Researcher: The target is a flavodoxin family protein from Euryarchaeota.

Target sequence: MNPKTGKPLRVLGISGSPHRQGNTEQLLDRFLEGAADAGGDTEKIILSTLEFRSCRGCNACHKTGVCVINDDFIPILTKKVPDADIVALASPIYSMSITSEMKAFIDRAHTIWAQKFKLDMVHYEKEHFIAHPGYFLTTAGMERPDIFDYAYPIITAFFNGFGCGYTPDHNITAPGMDRWGGIKGHPTALTFAYTAGKEAVRQLDKMQAEERVE

Starting binder: SPNIEEYDPDDMTPADIIVRGLFLSNFYISKLEDMGRDTTVFRAIEEDVDKLKRQFDVGKSKEDLEQIDRDGKKVYRKLKKAAREMDAAIARD

Here is the predicted structure of the unmutated complex.
Amino acid sequence: MNPKTGKPLRVLGISGSPHRQGNTEQLLDRFLEGAADAGGDTEKIILSTLEFRSCRGCNACHKTGVCVINDDFIPILTKKVPDADIVALASPIYSMSITSEMKAFIDRAHTIWAQKFKLDMVHYEKEHFIAHPGYFLTTAGMERPDIFDYAYPIITAFFNGFGCGYTPDHNITAPGMDRWGGIKGHPTALTFAYTAGKEAVRQLDKMQAEERVE
Amino acid sequence: SPNIEEYDPDDMTPADIIVRGLFLSNFYISKLEDMGRDTTVFRAIEEDVDKLKRQFDVGKSKEDLEQIDRDGKKVYRKLKKAAREMDAAIARD
């Protein structure tokens, strides 16, 4: 329960996969199902279904804190992400890192950097990070130990930008899609994602209930 | 603050142990870093839980999964003991 609104925790899942109902979307769906079973209010956004442009590096947002490109990314970056209690980003590994769709989305989030460091509009304290955990769900064809390493810095930058607490245990990884014949053949990934989503909501609910009992 | 006594490891699945074990070990690592205290015990436990996750991903037979279950319960009991001892030490300060 969100203590400011008295409503269920909002859990926002954002998929950068271009494959509807593919490995990554199924992994995200299990996380969101676990969150919903724990009482979270879940929403899923599929970036590939949106109309958007990439950031052009124009720095116009340094004056207003909002991007001048008015497309489907705007309401997500200005309202849905900031309003969410839990944010989960999901992307397969394409060419060593996240998909172009997810990267375009993250690049357009430069607006939060401008709000923080050019306009002095936003400051996130440690308590905000604790109250707004961020998760990263990812799949890869290969099983190399380092297959996800080049995605992590990019995901970290996004979550730090929005004051989301993101630690290594918030990574939900499914390597070996080639070996397992897809996510449904992976021995543990879907169960782990479900359990993680459920625990994400349960733990945040408990923590916020304890704060209210004062 | 997490309730370290909420779960009996004998009643937990391997996925429960891994998810909860990572959460608790990272909670104590972060808490101890904020206090400027030694994190070695909890970082070692975190690595043990990471090993379980890697083994869980690879395990294919009933015997493999049963061994992972037994090892997971041992690691989780170690985590609970370390957490109780640390909470008591902090309370004395």

All structures here are modelled, so every effect on binding is a prediction rather than a measurement.

The first step changes the binder's aspartate 16 to glutamate. What happens?

Modeller: Predicted binding is much stronger, and this becomes the current lead. The starting binder has no reliable placement, whereas Glu16, in helix 1, rests against target Thr195. Its extra methylene may supply the necessary reach.

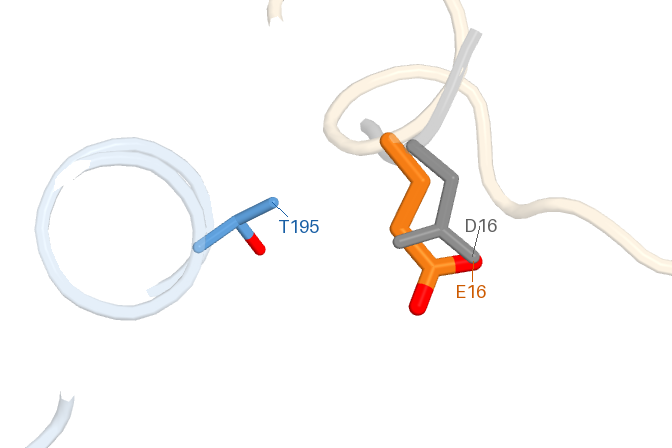
Aspartate 16 to glutamate near target Thr195, with the old side chain gray, the new one orange and target residues blue. These views use one predicted model apiece and draw its polar contacts as dashes; the discussion ignores those that don't recur across predictions.

Researcher: And glutamate 16 to arginine?

Modeller: That makes predicted binding much weaker. The Thr195 packing gives way to an uncertain pose, perhaps because a positive side chain suits this lysine- and arginine-bearing target helix poorly.

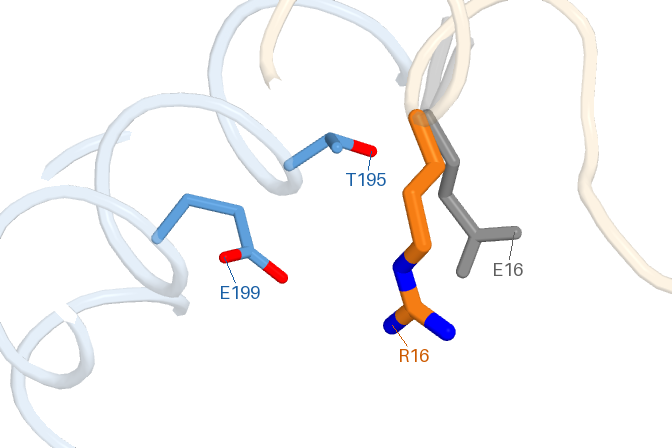
Glutamate 16 to arginine, with target Thr195 and Glu199.

Researcher: What about alanine 15 to serine with arginine 20 to lysine?

Modeller: Predicted binding is much weaker for this helix 1 pair. Ser15 keeps alanine's contacts with target Phe192 and Thr195 but loses Thr191, while Lys20 preserves the salt bridge to target Glu199. A hydroxyl may be unwelcome beside Phe192, though neither mutation is isolated.

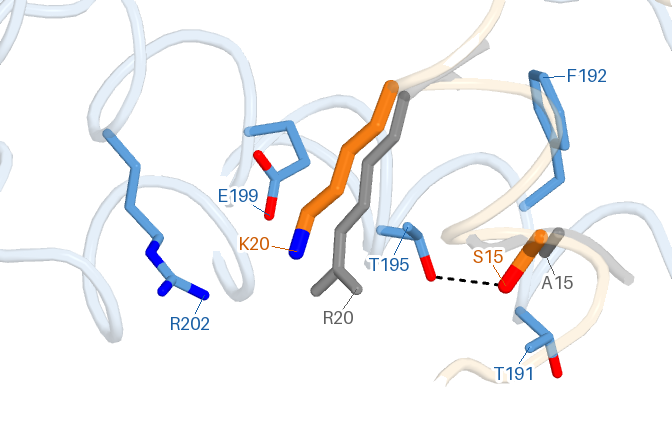
Alanine 15 to serine and arginine 20 to lysine, with target Thr191, Phe192, Thr195, Glu199 and Arg202.

Researcher: How does glutamate 6 to arginine fare?

Modeller: It gives much weaker predicted binding. This loop residue loses its salt bridges to target Arg202 and Lys206, which probably repel the new charge. Binder Tyr7 also loses its hydrogen bond to Arg202.

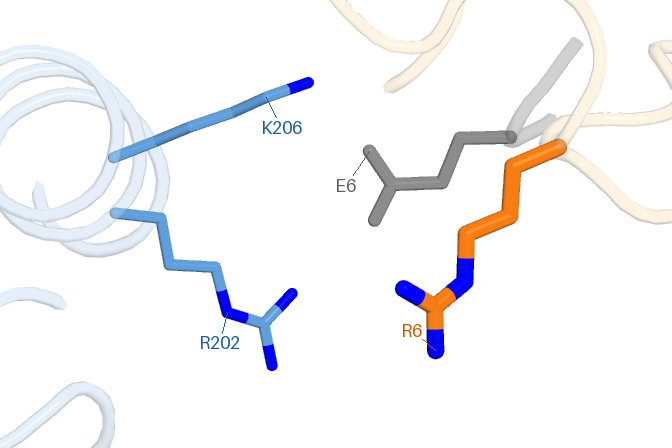
Glutamate 6 to arginine, with target Arg202 and Lys206.

Researcher: And isoleucine 18 to glutamate?

Modeller: Predicted binding is far weaker. Ile18 in helix 1 lies against target Phe192, and with glutamate the binder has no dependable pose. Burying a carboxylate against that ring is probably costly.

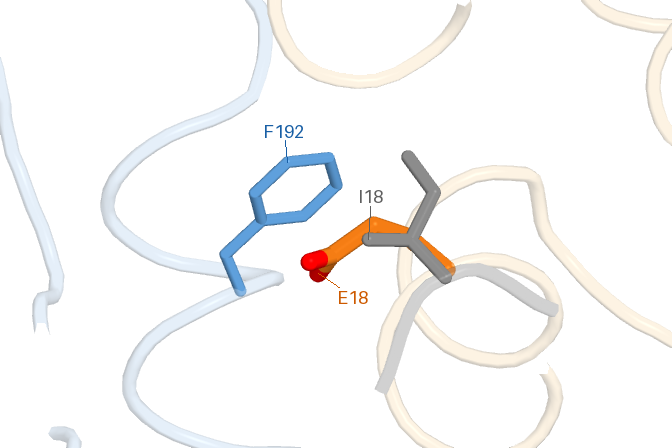
Isoleucine 18 to glutamate, with target Phe192.

Researcher: In helix 2, what does lysine 53 to tyrosine do?

Modeller: It leaves predicted binding much weaker. Lys53 hydrogen-bonds to the backbone of target Asn171 and leans on Phe192, while the variant cannot be placed with confidence. A rigid ring may be unable to do both jobs.

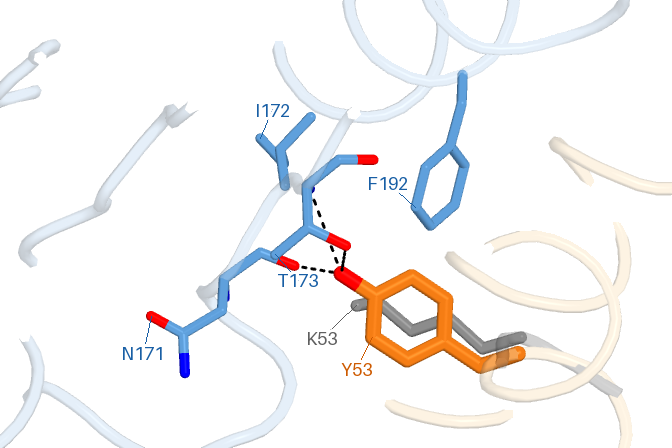
Lysine 53 to tyrosine, with target Asn171, Ile172, Thr173 and Phe192.

Researcher: What about glutamate 16 to alanine?

Modeller: Predicted binding is weaker, so Glu16 stays. Alanine only grazes target Thr195, and binder Arg20 loses both its salt bridge to target Glu199 and its proximity to Arg202. Length seems to matter here alongside charge.

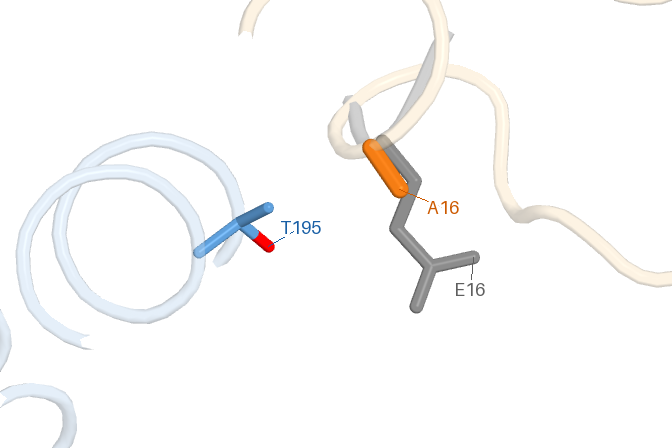
Glutamate 16 to alanine, with target Thr195.

Researcher: And aspartate 57 to isoleucine?

Modeller: Stronger predicted binding makes this the current lead. The helix 2 residue gives up a hydrogen bond to target Thr173 but keeps its packing there and its backbone bond to target His186. A nonpolar side chain may be easier to bury, apparently outweighing the loss of binder Glu6 and Tyr7 bonds to target Arg202.

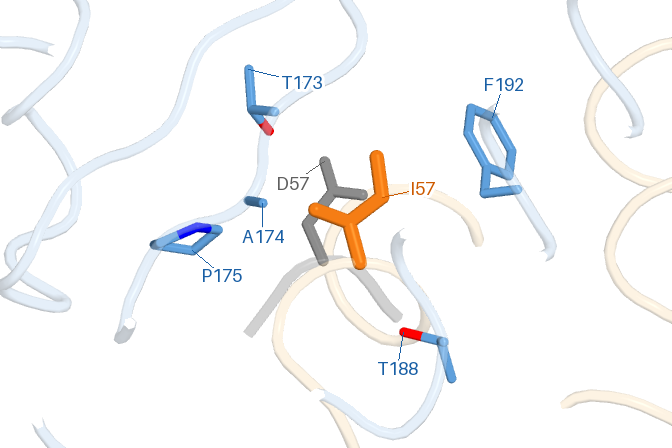
Aspartate 57 to isoleucine, with target Thr173, Ala174, Pro175, Thr188 and Phe192.

Researcher: What comes of serine 1 to alanine?

Modeller: Predicted binding is about the same, and serine stays. Either terminal residue bonds to target Glu210 through its backbone, so the hydroxyl seems dispensable.

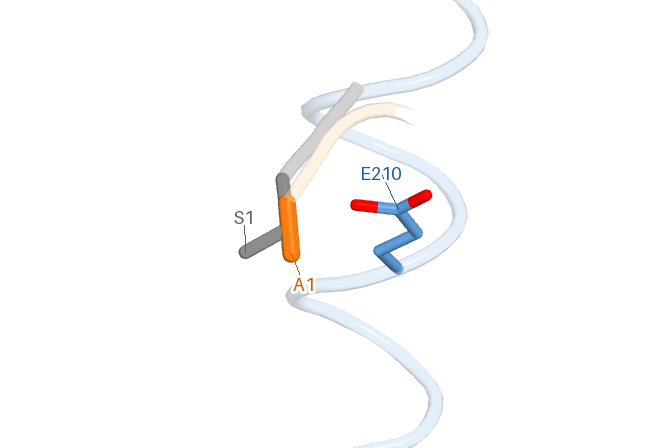
Serine 1 to alanine, with target Glu210.

Researcher: Suppose we pair glutamate 6 to glutamine with glycine 59 to alanine?

Modeller: Predicted binding hardly changes, so the current lead stands. Gln6 replaces the salt bridge to target Lys206 with a hydrogen bond. In its loop, Ala59 brushes target Pro187 and Thr188 but no longer Trp180 or His186. Binder Phe23 and Ile57 gain packing while Leu65 loses some, so effects may cancel.

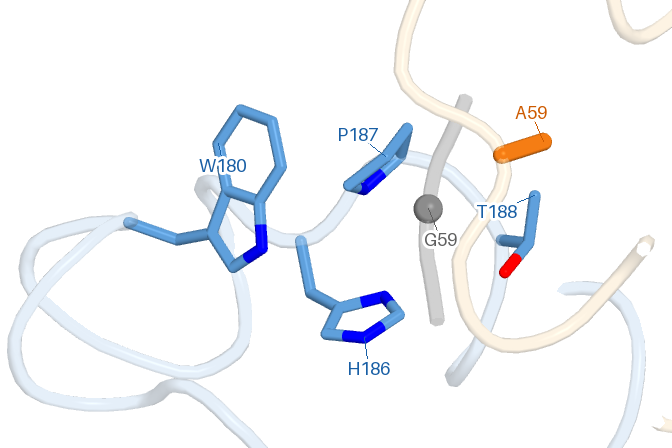
Glycine 59 to alanine, with target Trp180, His186, Pro187 and Thr188.

Researcher: How about leucine 24 to phenylalanine?

Modeller: Predicted binding is stronger, and the mutation is kept. Leu24 in helix 1 has no lasting target contact, and the ring only skims target Gln203. The benefit may be indirect: binder Pro2 now packs against target Lys206 and Met207, and Ser1 shifts its backbone bond from Glu210 to the Lys206 backbone.

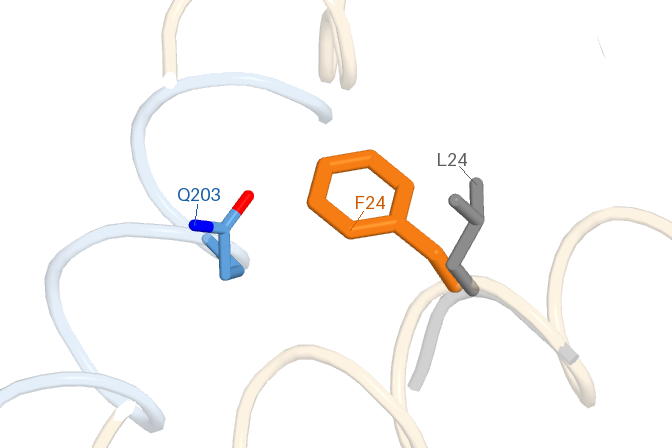
Leucine 24 to phenylalanine, with target Gln203.

Researcher: And glutamate 6 to aspartate with glutamate 16 to arginine?

Modeller: Together they make predicted binding much weaker. The current lead has Glu6 bridging to target Arg202 and Lys206 and Glu16 against Thr195, but the variant lacks a trustworthy pose. Arg16 could suffice to explain this, given its earlier result, leaving the effect of Asp6 unknown.

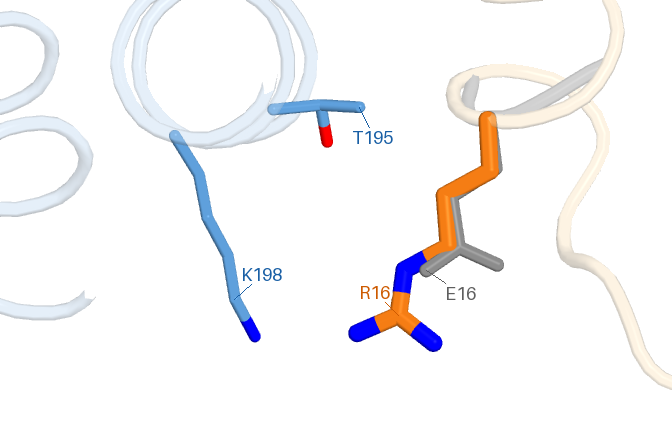
Glutamate 16 to arginine, overlaid on the earlier design's pose, with target Thr195 and Lys198.

Researcher: What of isoleucine 57 to histidine plus glycine 59 to lysine?

Modeller: Predicted binding is far weaker. Ile57 sits against target Pro175 and Gly59 lies lightly along target His186 to Thr188, whereas the variant's placement is uncertain. Polarity at 57 or bulk and charge at 59 could be responsible.

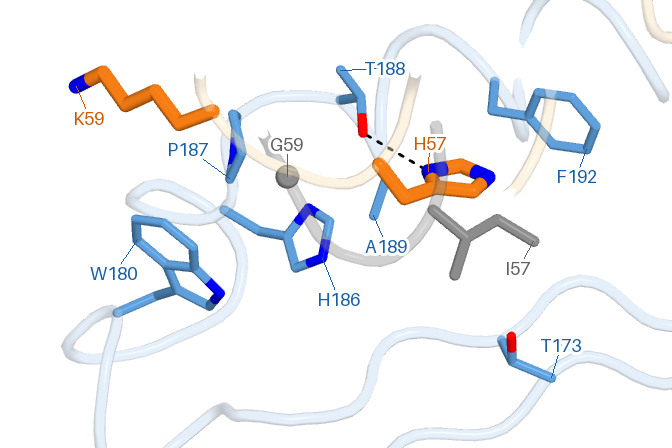
Isoleucine 57 to histidine and glycine 59 to lysine, with target Thr173, Trp180, His186 to Ala189 and Phe192.

Researcher: And glycine 59 to alanine alone?

Modeller: This step gives stronger predicted binding and becomes the current lead. Ala59 retains light contact with target Trp180, Pro187 and Thr188, though not His186. Binder Lys53 gains a bond to the target Pro168 backbone, and Lys60 packs against target Arg179 despite their like charges, while Leu65 leaves Thr188. The methyl may steady the loop. Its earlier pairing included Gln6 and lacked Phe24, and either could explain the difference.

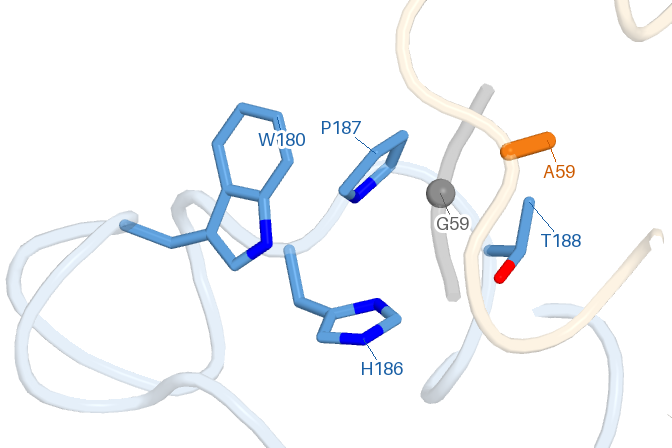
Glycine 59 to alanine, with target Trp180, His186, Pro187 and Thr188.

Researcher: What about glutamate 46 to leucine with aspartate 50 to arginine?

Modeller: Predicted binding is stronger, and both join the current lead. Neither helix 2 acid has a steady target partner, but Arg50 forms a salt bridge with target Asp169, which Leu46 just reaches. Binder Asn26 also gains a hydrogen bond to Asp169, while Lys53 loses its Pro168 bond. Better charge matching is plausible, though the two contributions cannot be separated.

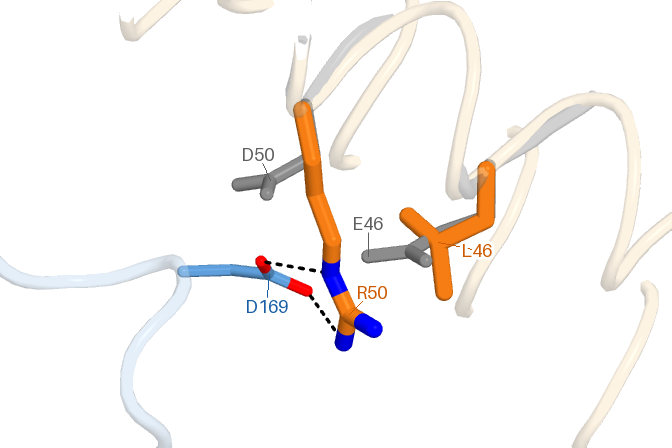
Glutamate 46 to leucine and aspartate 50 to arginine, with target Asp169.

Researcher: How does tyrosine 7 to valine do?

Modeller: There is little change in predicted binding, and Tyr7 stays. Valine loses this loop residue's hydrogen bonds to target Gln203 and Lys206, suggesting they add little.

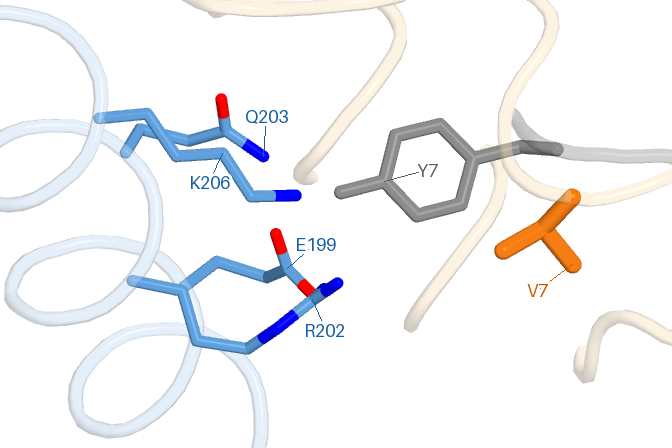
Tyrosine 7 to valine, with target Glu199, Arg202, Gln203 and Lys206.

Researcher: And tyrosine 7 to arginine?

Modeller: Predicted binding is again similar, so the current lead holds. The same bonds disappear and Arg7 sits near the like-charged target Arg202. The contacts don't explain why that is tolerated.

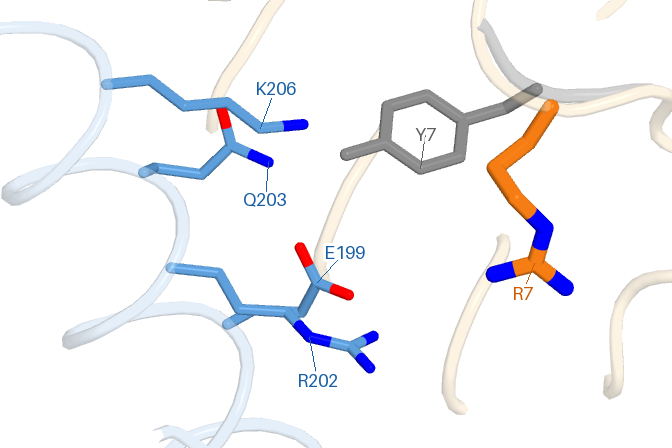
Tyrosine 7 to arginine, with target Glu199, Arg202, Gln203 and Lys206.

Researcher: Which design ranks best overall?

Modeller: The one carrying Glu16, Phe24, Leu46, Arg50, Ile57 and Ala59, whose predicted binding is much stronger than the starting binder's.

Its sequence: SPNIEEYDPDDMTPAEIIVRGLFFSNFYISKLEDMGRDTTVFRAILEDVRKLKRQFIVAKSKEDLEQIDRDGKKVYRKLKKAAREMDAAIARD

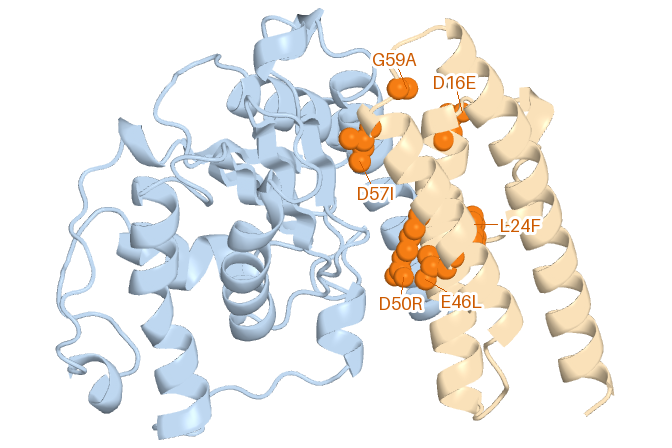
The final complex, with the target pale blue, the binder pale orange and side chains that differ from the start as orange spheres.

Researcher: What does this target want from a binder?

Modeller: The predictions favor a nonpolar core, with binder Ala15, Ile18, Val19 and Phe56 around target Phe192, and Ile57 against target Pro175. Beside it, they favor glutamate at 16 to reach target Thr195, a flexible lysine at 53 to bond with the target backbone, and a small alanine at 59. Phenylalanine is preferred to leucine at 24.

Around that core, the favored charges complement the target's: binder Glu6 meets Lys206, Arg20 meets Glu199, and Arg50, introduced with Leu46, meets Asp169. Binder positions 1 and 7 tolerate the replacements tried.

The predictions argue against arginine at 6 or 16, short side chains at 16, an acid at 18 and tyrosine at 53. They also disfavor Ser15 with Lys20 and His57 with Lys59, each judged only as a pair.